User: The target is a NadR/Ttd14 AAA domain-containing protein from Clostridia.

Target sequence: MGGRRCQTVAHPITQHKFHALPGCRRGFLFFELQRFRKVQPKKRLKGGDLNLRIAITGTHGVGKTTLAQALSEKLGLPLISEQARLVAEEMGIKTCEELLRNPKLAREFQERVLEEQIKAQLAHPQGFVSDRCTLDCIAYWNLYLGDGFDAGRYFYKARLHAFRGLDAVVYVPPDVLSNSDGFRLSGNHAEVDACIRREVGLLRECSGERVLYLLEGVGPGERLAAVLEFVRSKNFLTGS

Starting nanobody sequence: EVQLVESGGGLVQAGGSLRLSCVASGITIEFDLLAWYRQPPGNERDWVATIKLEYTVYADSVKGRFTVSRDNAKNTLYLQMNSLEPEDTATYYCWDDDYDIWGQGTLVTVSS

A model of the two together, with the target as the first chain:
Amino acid sequence: MGGRRCQTVAHPITQHKFHALPGCRRGFLFFELQRFRKVQPKKRLKGGDLNLRIAITGTHGVGKTTLAQALSEKLGLPLISEQARLVAEEMGIKTCEELLRNPKLAREFQERVLEEQIKAQLAHPQGFVSDRCTLDCIAYWNLYLGDGFDAGRYFYKARLHAFRGLDAVVYVPPDVLSNSDGFRLSGNHAEVDACIRREVGLLRECSGERVLYLLEGVGPGERLAAVLEFVRSKNFLTGS
Amino acid sequence: EVQLVESGGGLVQAGGSLRLSCVASGITIEFDLLAWYRQPPGNERDWVATIKLEYTVYADSVKGRFTVSRDNAKNTLYLQMNSLEPEDTATYYCWDDDYDIWGQGTLVTVSS
């Protein structure tokens, strides 16, 4: 029952249909990416306040929550907790297997998770550290639902709120897997990771390399320092 | 020239209502993250509400009393403020995240 491949083609922003358009893969995606591009980099607020919206993305079990918590503390920014766990608790869903067995439940769950993630990000327009972002929602929709239901509409919405709603995204690779997160499947790391890598690749194409940091080759104990250095170097470069 | 211009502020009694407008020129705001902030006298600027596409979120202090909306045809952001309290007295600013621009503000004074 494994996951389907992640879709690489974005639907047009003005269309209600979310199916991929034939024969327009590279050109169509380019037009969609241009619509997602931020107009200009943000500046720090006067008085030294950090105005940064940064999200940590990656497959389950890679240590994102610990990194997000530490980063939130060091930057003095509010933390957006992983919404999937909160929504699962509210809906009484105990395991990912429940979602795999019931596509209608999985759709309702994933719609709720995306909505709550969007609302949480919008509630902190001045800055935040997020444990996952709307791009992670795409990977798990693909795992549970593939291209079923309104996948294209879901992916478009998720991409819009990441590509034009985040200043930076940190990708955590599955170099060292931690304990199961209790809700997500202990397997499927590679399938989810492949989808997340595709989505952050699209982000890089849309927003440039300066908004994406890949923590590849960085050991777990060095990740916080590496991300802090990335944040400092980005602020320095945008100030030049 | 890109700019945001607020209007609709004024003096109102507690329990009253006002609608603020923020007209954008030189840009199209339909897909932008837009927010209202307010700065009470002698205090820091506080977040009030955010709108992006169909999503709206509010600070707890105004939830249920204030409504943010956008009219794309008029390229205008609104803040409907109901059940106003003296603590709502502030200069209200609109902000467009995508362009990182602010309006000049409109003063709202709520008397007891």
């Amino acid at each position: 029952m494994g996951g389907r491949r992640c879709q690489t083609v974005a639907h047009p922003i003005t269309q209600h249909k979310f199916h991929a358009l034939p024969g327009c893969r590279r050109g169509f995606l380019f037009f969609e990416l241009q619509r997602f591009r931020k107009v200009q980099p943000k500046k720090r607020l006067k008085g030294g306040d950090l105005n940064l919206r940064i999200a940590i993305t990656g497959t389950h079990g890679v240590g994102k929550t610990t990194l997000a918590q530490a980063l939130s503390e060091k930057l003095g920014l509010p933390l957006i907790s992983e919404q999937a766990r909160l929504v699962a608790e509210e809906m009484g869903i105990k395991t990912c297997e429940e979602l795999l067995r019931n596509p209608k439940l999985a759709r309702e769950f994933q719609e709720r998770v995306l909505e709550e993630q969007i609302k949480a990000q919008l509630a902190h327009p001045q800055g935040f550290v997020s444990d996952r972002c709307t791009l992670d929602c795409i990977a798990y929709w693909n795992l549970y639902l593939g291209d079923g239901f309104d996948a294209g509409r879901y992916f478009y919405k998720a991409r819009l709120h990441a590509f034009r709603g985040l200043d930076a995204v940190v990708y955590v690779p599955p170099d060292v897997l931690s304990n199961s997160d209790g809700f997500r499947l202990s397997g499927n790391h590679a399938e989810v990771d492949a989808c997340i890598r595709r989505e952050v690749g699209l982000l890089r194409e849309c927003s440039g390399e300066r908004v994406l940091y890949l923590l590849e080759g960085v050991g777990p104990g060095e990740r916080l320092a590496a991300v802090l250095e990335f944040v400092r170097s980005k602020n320095f470069l945008t100030g030049s | 020239e890109v700019q945001l211009v607020e209007s609709g502020g004024g003096l109102v009694q507690a329990g009253g209502s006002l609608r603020l407008s923020c007209v954008a020129s030189g840009i199209t705001i339909e897909f932008d993250l837009l927010a209202w902030y307010r700065q009470p006298p002698g205090n820091e600027r506080d977040w009030v509400a955010t709108i992006k596409l169909e999503y709206t979120v509010y600070a707890d202090s105004v939830k249920g009393r204030f409504t943010v909306s956008r009219d794309n045809a008029k390229n205008t952001l609104y803040l409907q403020m109901n059940s106003l309290e003296p603590e709502d007295t502030a200069t209200y600013y609109c902000w467009d995240d995508d362009y990182d621009i602010w309006g000049q503000g409109t003063l709202v004074t709520v008397s007891s």

All structures and binding effects here are computed predictions, not laboratory measurements.

Numbering each chain sequentially, what happens to affinity when Y55F is introduced into the binder's CDR2?

Model: Predicted affinity falls. Y55 hydrogen-bonds to target K157 and lies against I118, L122, K157 and H161. Phenylalanine lacks the hydroxyl for that bond and meets target E115, I118 and K157, leaving L122 and H161. These losses seem to outweigh new contacts from binder K52 to the backbone of target R164 and from binder W102 to target L45. The starting design remains the running best.

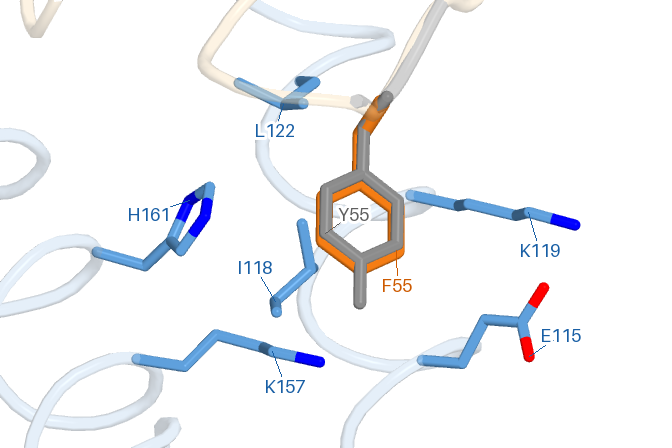
Y55F beside target I118, L122, K157 and H161, with the old side chain gray, the new one orange and target residues blue. Throughout, dashed lines are the polar contacts of just the one model drawn; the discussion ignores those that don't recur across predictions.

User: Report the expected binding outcome of V57W, in CDR2, relative to the running best.

Model: Likely much impaired. V57 rests against K119, L122 and A123 on a target helix. With tryptophan, the binder cannot be placed reliably, perhaps because the large ring has no room there.

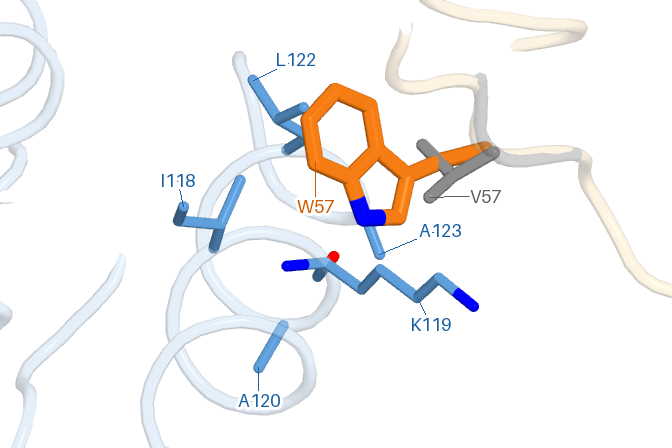
V57W laid onto the earlier pose, near target K119, L122 and A123.

User: Up, down or flat: how does V57I affect binding?

Model: Sharply down, in the prediction. Isoleucine keeps valine's branching and adds just one carbon, yet no dependable complex emerges. This suggests a very close fit against the target helix.

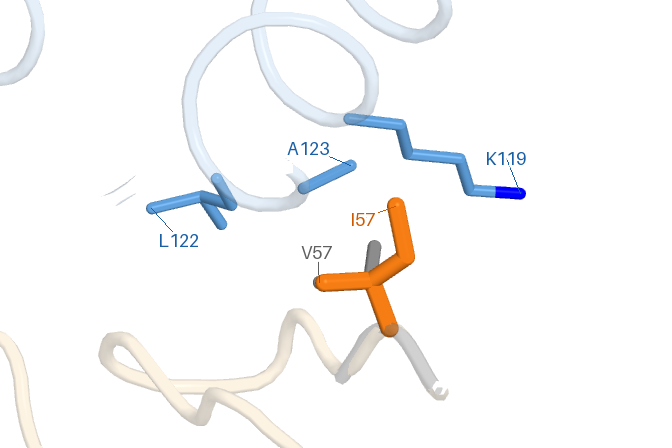
V57I superimposed on the earlier pose, beside target K119, L122 and A123.

User: Is the Y55W variant a poorer binder than the running best?

Model: Yes, it is predicted to be far poorer. Its placement is uncertain, so its contacts are unknown. Tryptophan may be too broad for tyrosine's place among target I118, L122 and H161, and it has no hydroxyl to offer K157.

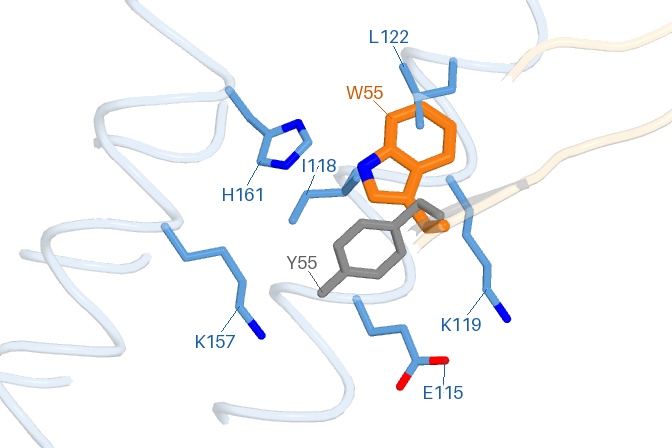
Y55W laid onto the earlier pose, among target I118, L122, K157 and H161.

User: What happens to affinity when E54L is introduced into CDR2?

Model: Predicted affinity falls steeply. E54 forms a salt bridge with target K157, and the leucine variant finds no convincing binding position. Replacing the lysine's charged partner with a hydrophobic group is a plausible cause.

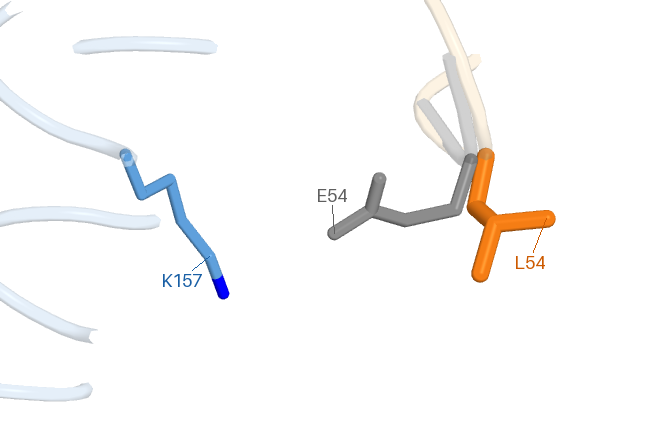
E54L overlaid on the earlier pose, next to target K157.

User: Report the expected outcome of F31D, in CDR1.

Model: Binding is likely improved, and F31D joins the running best. Both side chains only graze target R164. Elsewhere, binder Y55 gains a hydrogen bond to target E115, while binder K52 and V57 lose touch with target H161 and A123, respectively. A negative charge near the arginine may help, but the contacts do not clearly explain the gain.

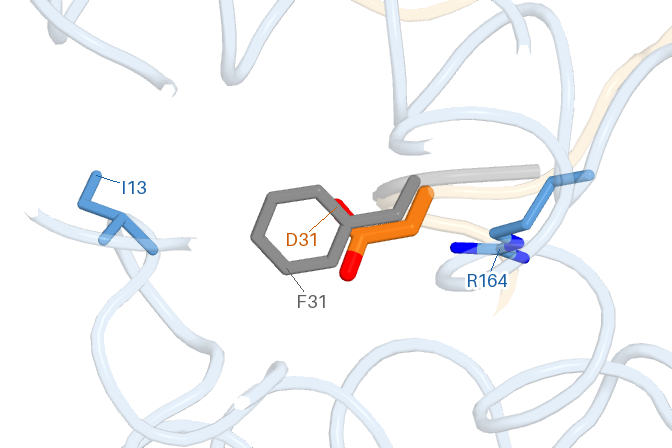
F31D with target I13 and R164.

User: Up, down or flat: how does D97R, in CDR3, affect binding?

Model: Up, by prediction. D97 has a salt bridge with target R53 and a backbone hydrogen bond to target K42. R97 instead pairs with target D167, hydrogen-bonds to target N51 through both side chain and backbone, and bonds to the backbone of target P125. It also lies along target R53, despite their like charges. Binder L33 gains contact with target P125, and binder W95 with target Q126.

Arginine's reach and its capacity to donate hydrogen bonds probably outweigh the repulsion. The running best now carries F31D and D97R.

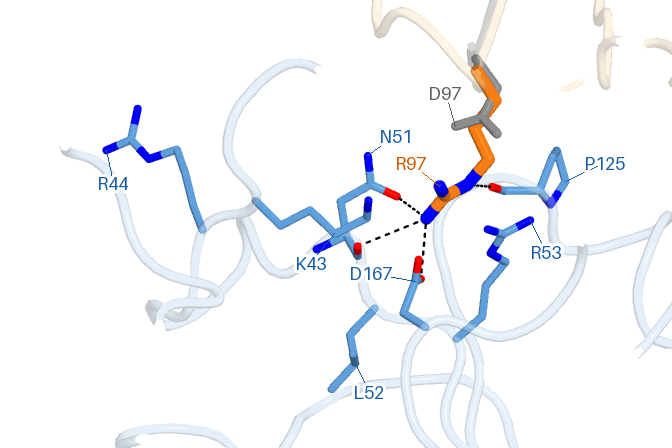
D97R among target N51, R53, P125 and D167.

User: Is the V57K variant a poorer binder than the running best?

Model: Yes, it is expected to be far poorer. In the running best, V57 touches target K119, L122 and A123, whereas the lysine variant has no reliable placement. A long, charged side chain probably suits this snug spot badly, especially beside the target's own lysine.

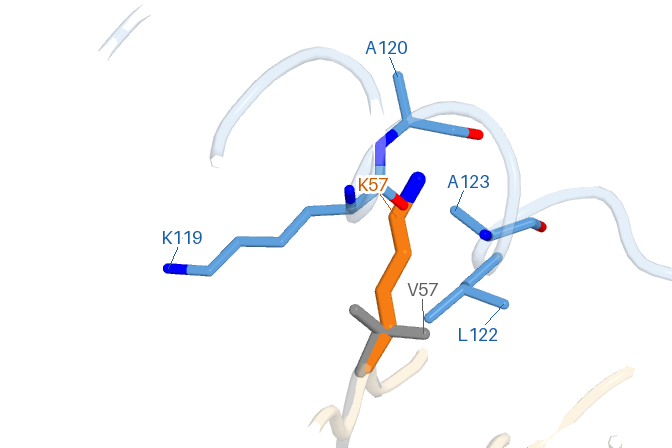
V57K laid onto the earlier pose, near target K119, L122 and A123.

User: What happens to affinity with Y55E?

Model: Computed affinity falls. Y55 now hydrogen-bonds to target E115 and K157 and nestles against E115, I118, L122 and H161. Glutamate keeps I118 and L122 and forms a salt bridge with K157, but gives up E115 and H161. The charge pair apparently cannot replace the ring and its hydroxyl.

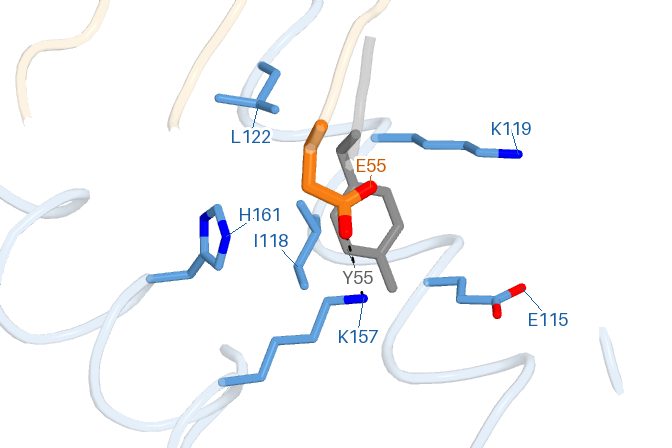
Y55E with target E115, I118, L122, K157 and H161.

User: Report the expected outcome of D100N, in CDR3.

Model: Binding is likely comparable to the running best. D100 only brushes target P41. The neutral asparagine hydrogen-bonds to the backbone of target K46 and touches L50. These contacts bring no evident benefit, and the mutation is not kept.

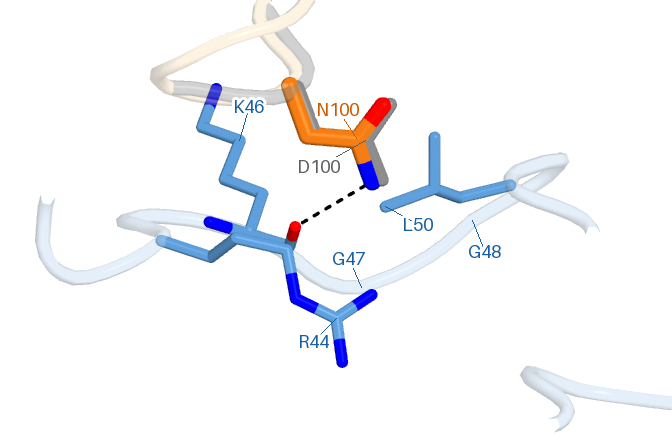
D100N with the old binder laid onto the new pose, near target K46 and L50.

User: Up, down or flat: how does Y99N, in CDR3, affect binding?

Model: Flat, as modelled. Y99 leans on target V39, while the smaller asparagine makes no lasting contact with the target. The ring's contact therefore seems to contribute little. The running best keeps Y99.

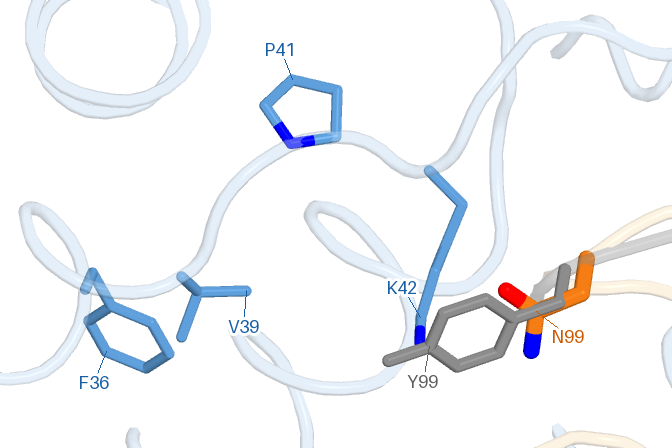
Y99N near target F36, V39, P41 and K42.

User: Is the L33V variant, changed in CDR1, a poorer binder than the running best?

Model: No, it is predicted to be about equivalent. L33 spans target L122 and P125, and the shorter valine reaches only L122. The proline contact may be dispensable because other binder residues also cover it. L33 stays.

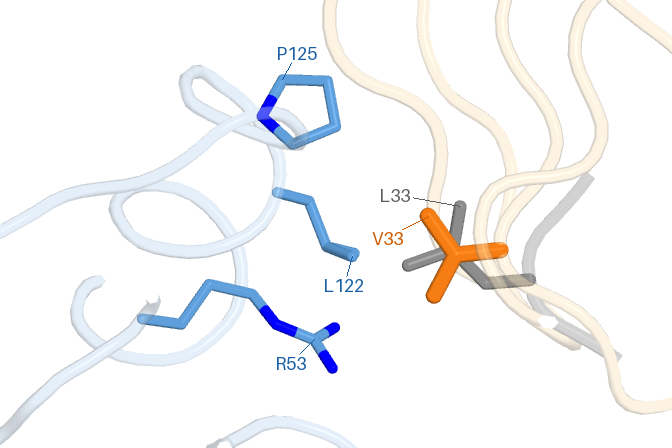
L33V beside target R53, L122 and P125.

User: What happens to affinity when D100M is introduced?

Model: Predicted affinity holds steady. Methionine trades aspartate's glancing contact with target P41 for packing against target N51. Acidic, neutral polar and hydrophobic side chains fare alike here, which suggests a tolerant position. The running best is unchanged.

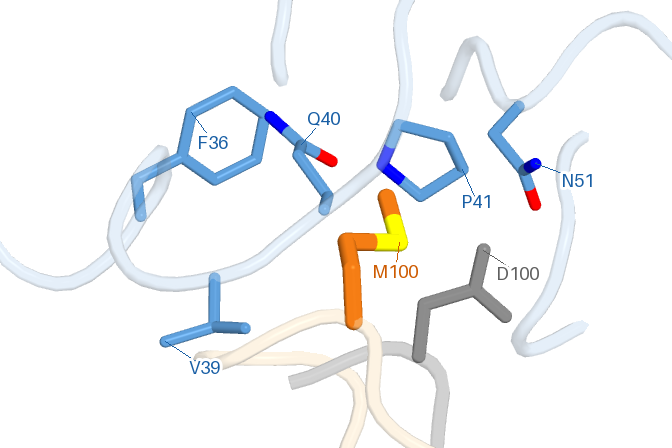
D100M near target V39, P41 and N51.

User: Report the expected outcome of Y55L relative to the running best.

Model: Binding is likely much impaired. Leucine retains tyrosine's contacts with target L122 and H161, but loses the packing against E115 and I118 and the hydrogen bonds to E115 and K157. Binder L33 also parts from target L122. Hydrophobic character alone appears insufficient at position 55.

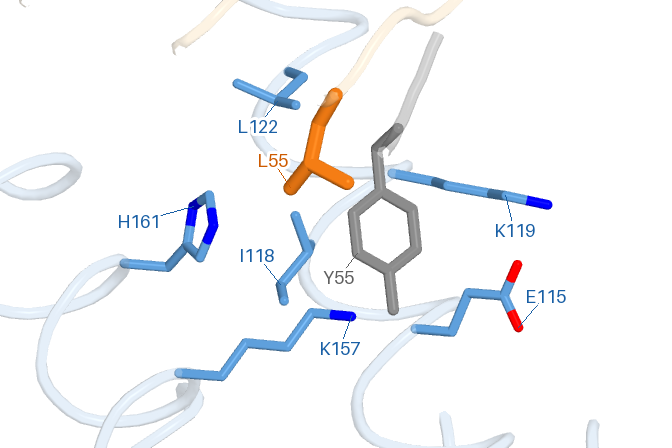
Y55L among target E115, I118, L122, K157 and H161.

User: Which design comes out best overall?

Model: The one carrying F31D and D97R. It is predicted to bind far better than the starting design, and its interface is modelled with confidence.

Final sequence: EVQLVESGGGLVQAGGSLRLSCVASGITIEDDLLAWYRQPPGNERDWVATIKLEYTVYADSVKGRFTVSRDNAKNTLYLQMNSLEPEDTATYYCWDRDYDIWGQGTLVTVSS

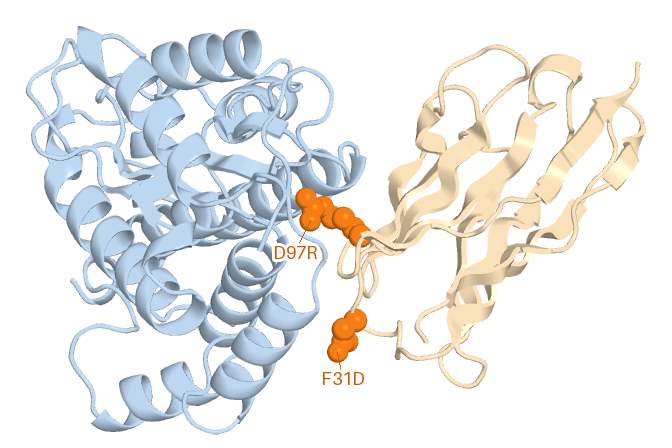
The whole final complex, with the target pale blue, the binder pale orange and the F31D and D97R side chains as orange spheres.

User: What does this target want from a binder?

Model: The predictions favor a close, largely hydrophobic fit around target L122, A123 and P125, supplied by binder L33, Y37, W47, T50, K52, V57 and W95. Hydrogen bonds accompany it, from binder T50 to the backbone of target L122 and from binder Y37 to target Q126.

In CDR2, they favor a small valine at 57 and tyrosine at 55, whose ring fits against the target helices while it hydrogen-bonds to target E115 and K157. In CDR3, they prefer arginine to aspartate at 97, where it reaches target N51, P125 and D167. In CDR1, aspartate beats phenylalanine at 31, for reasons that remain unclear.

They argue against enlarging V57, even to isoleucine, and against replacing Y55, whether with another aromatic residue, leucine or glutamate. Leucine at 54 is also best avoided, although the E54 salt bridge is not among the final design's modelled contacts. Binder positions 33, 99 and 100 tolerate the mutations tried, with no predicted gain in binding.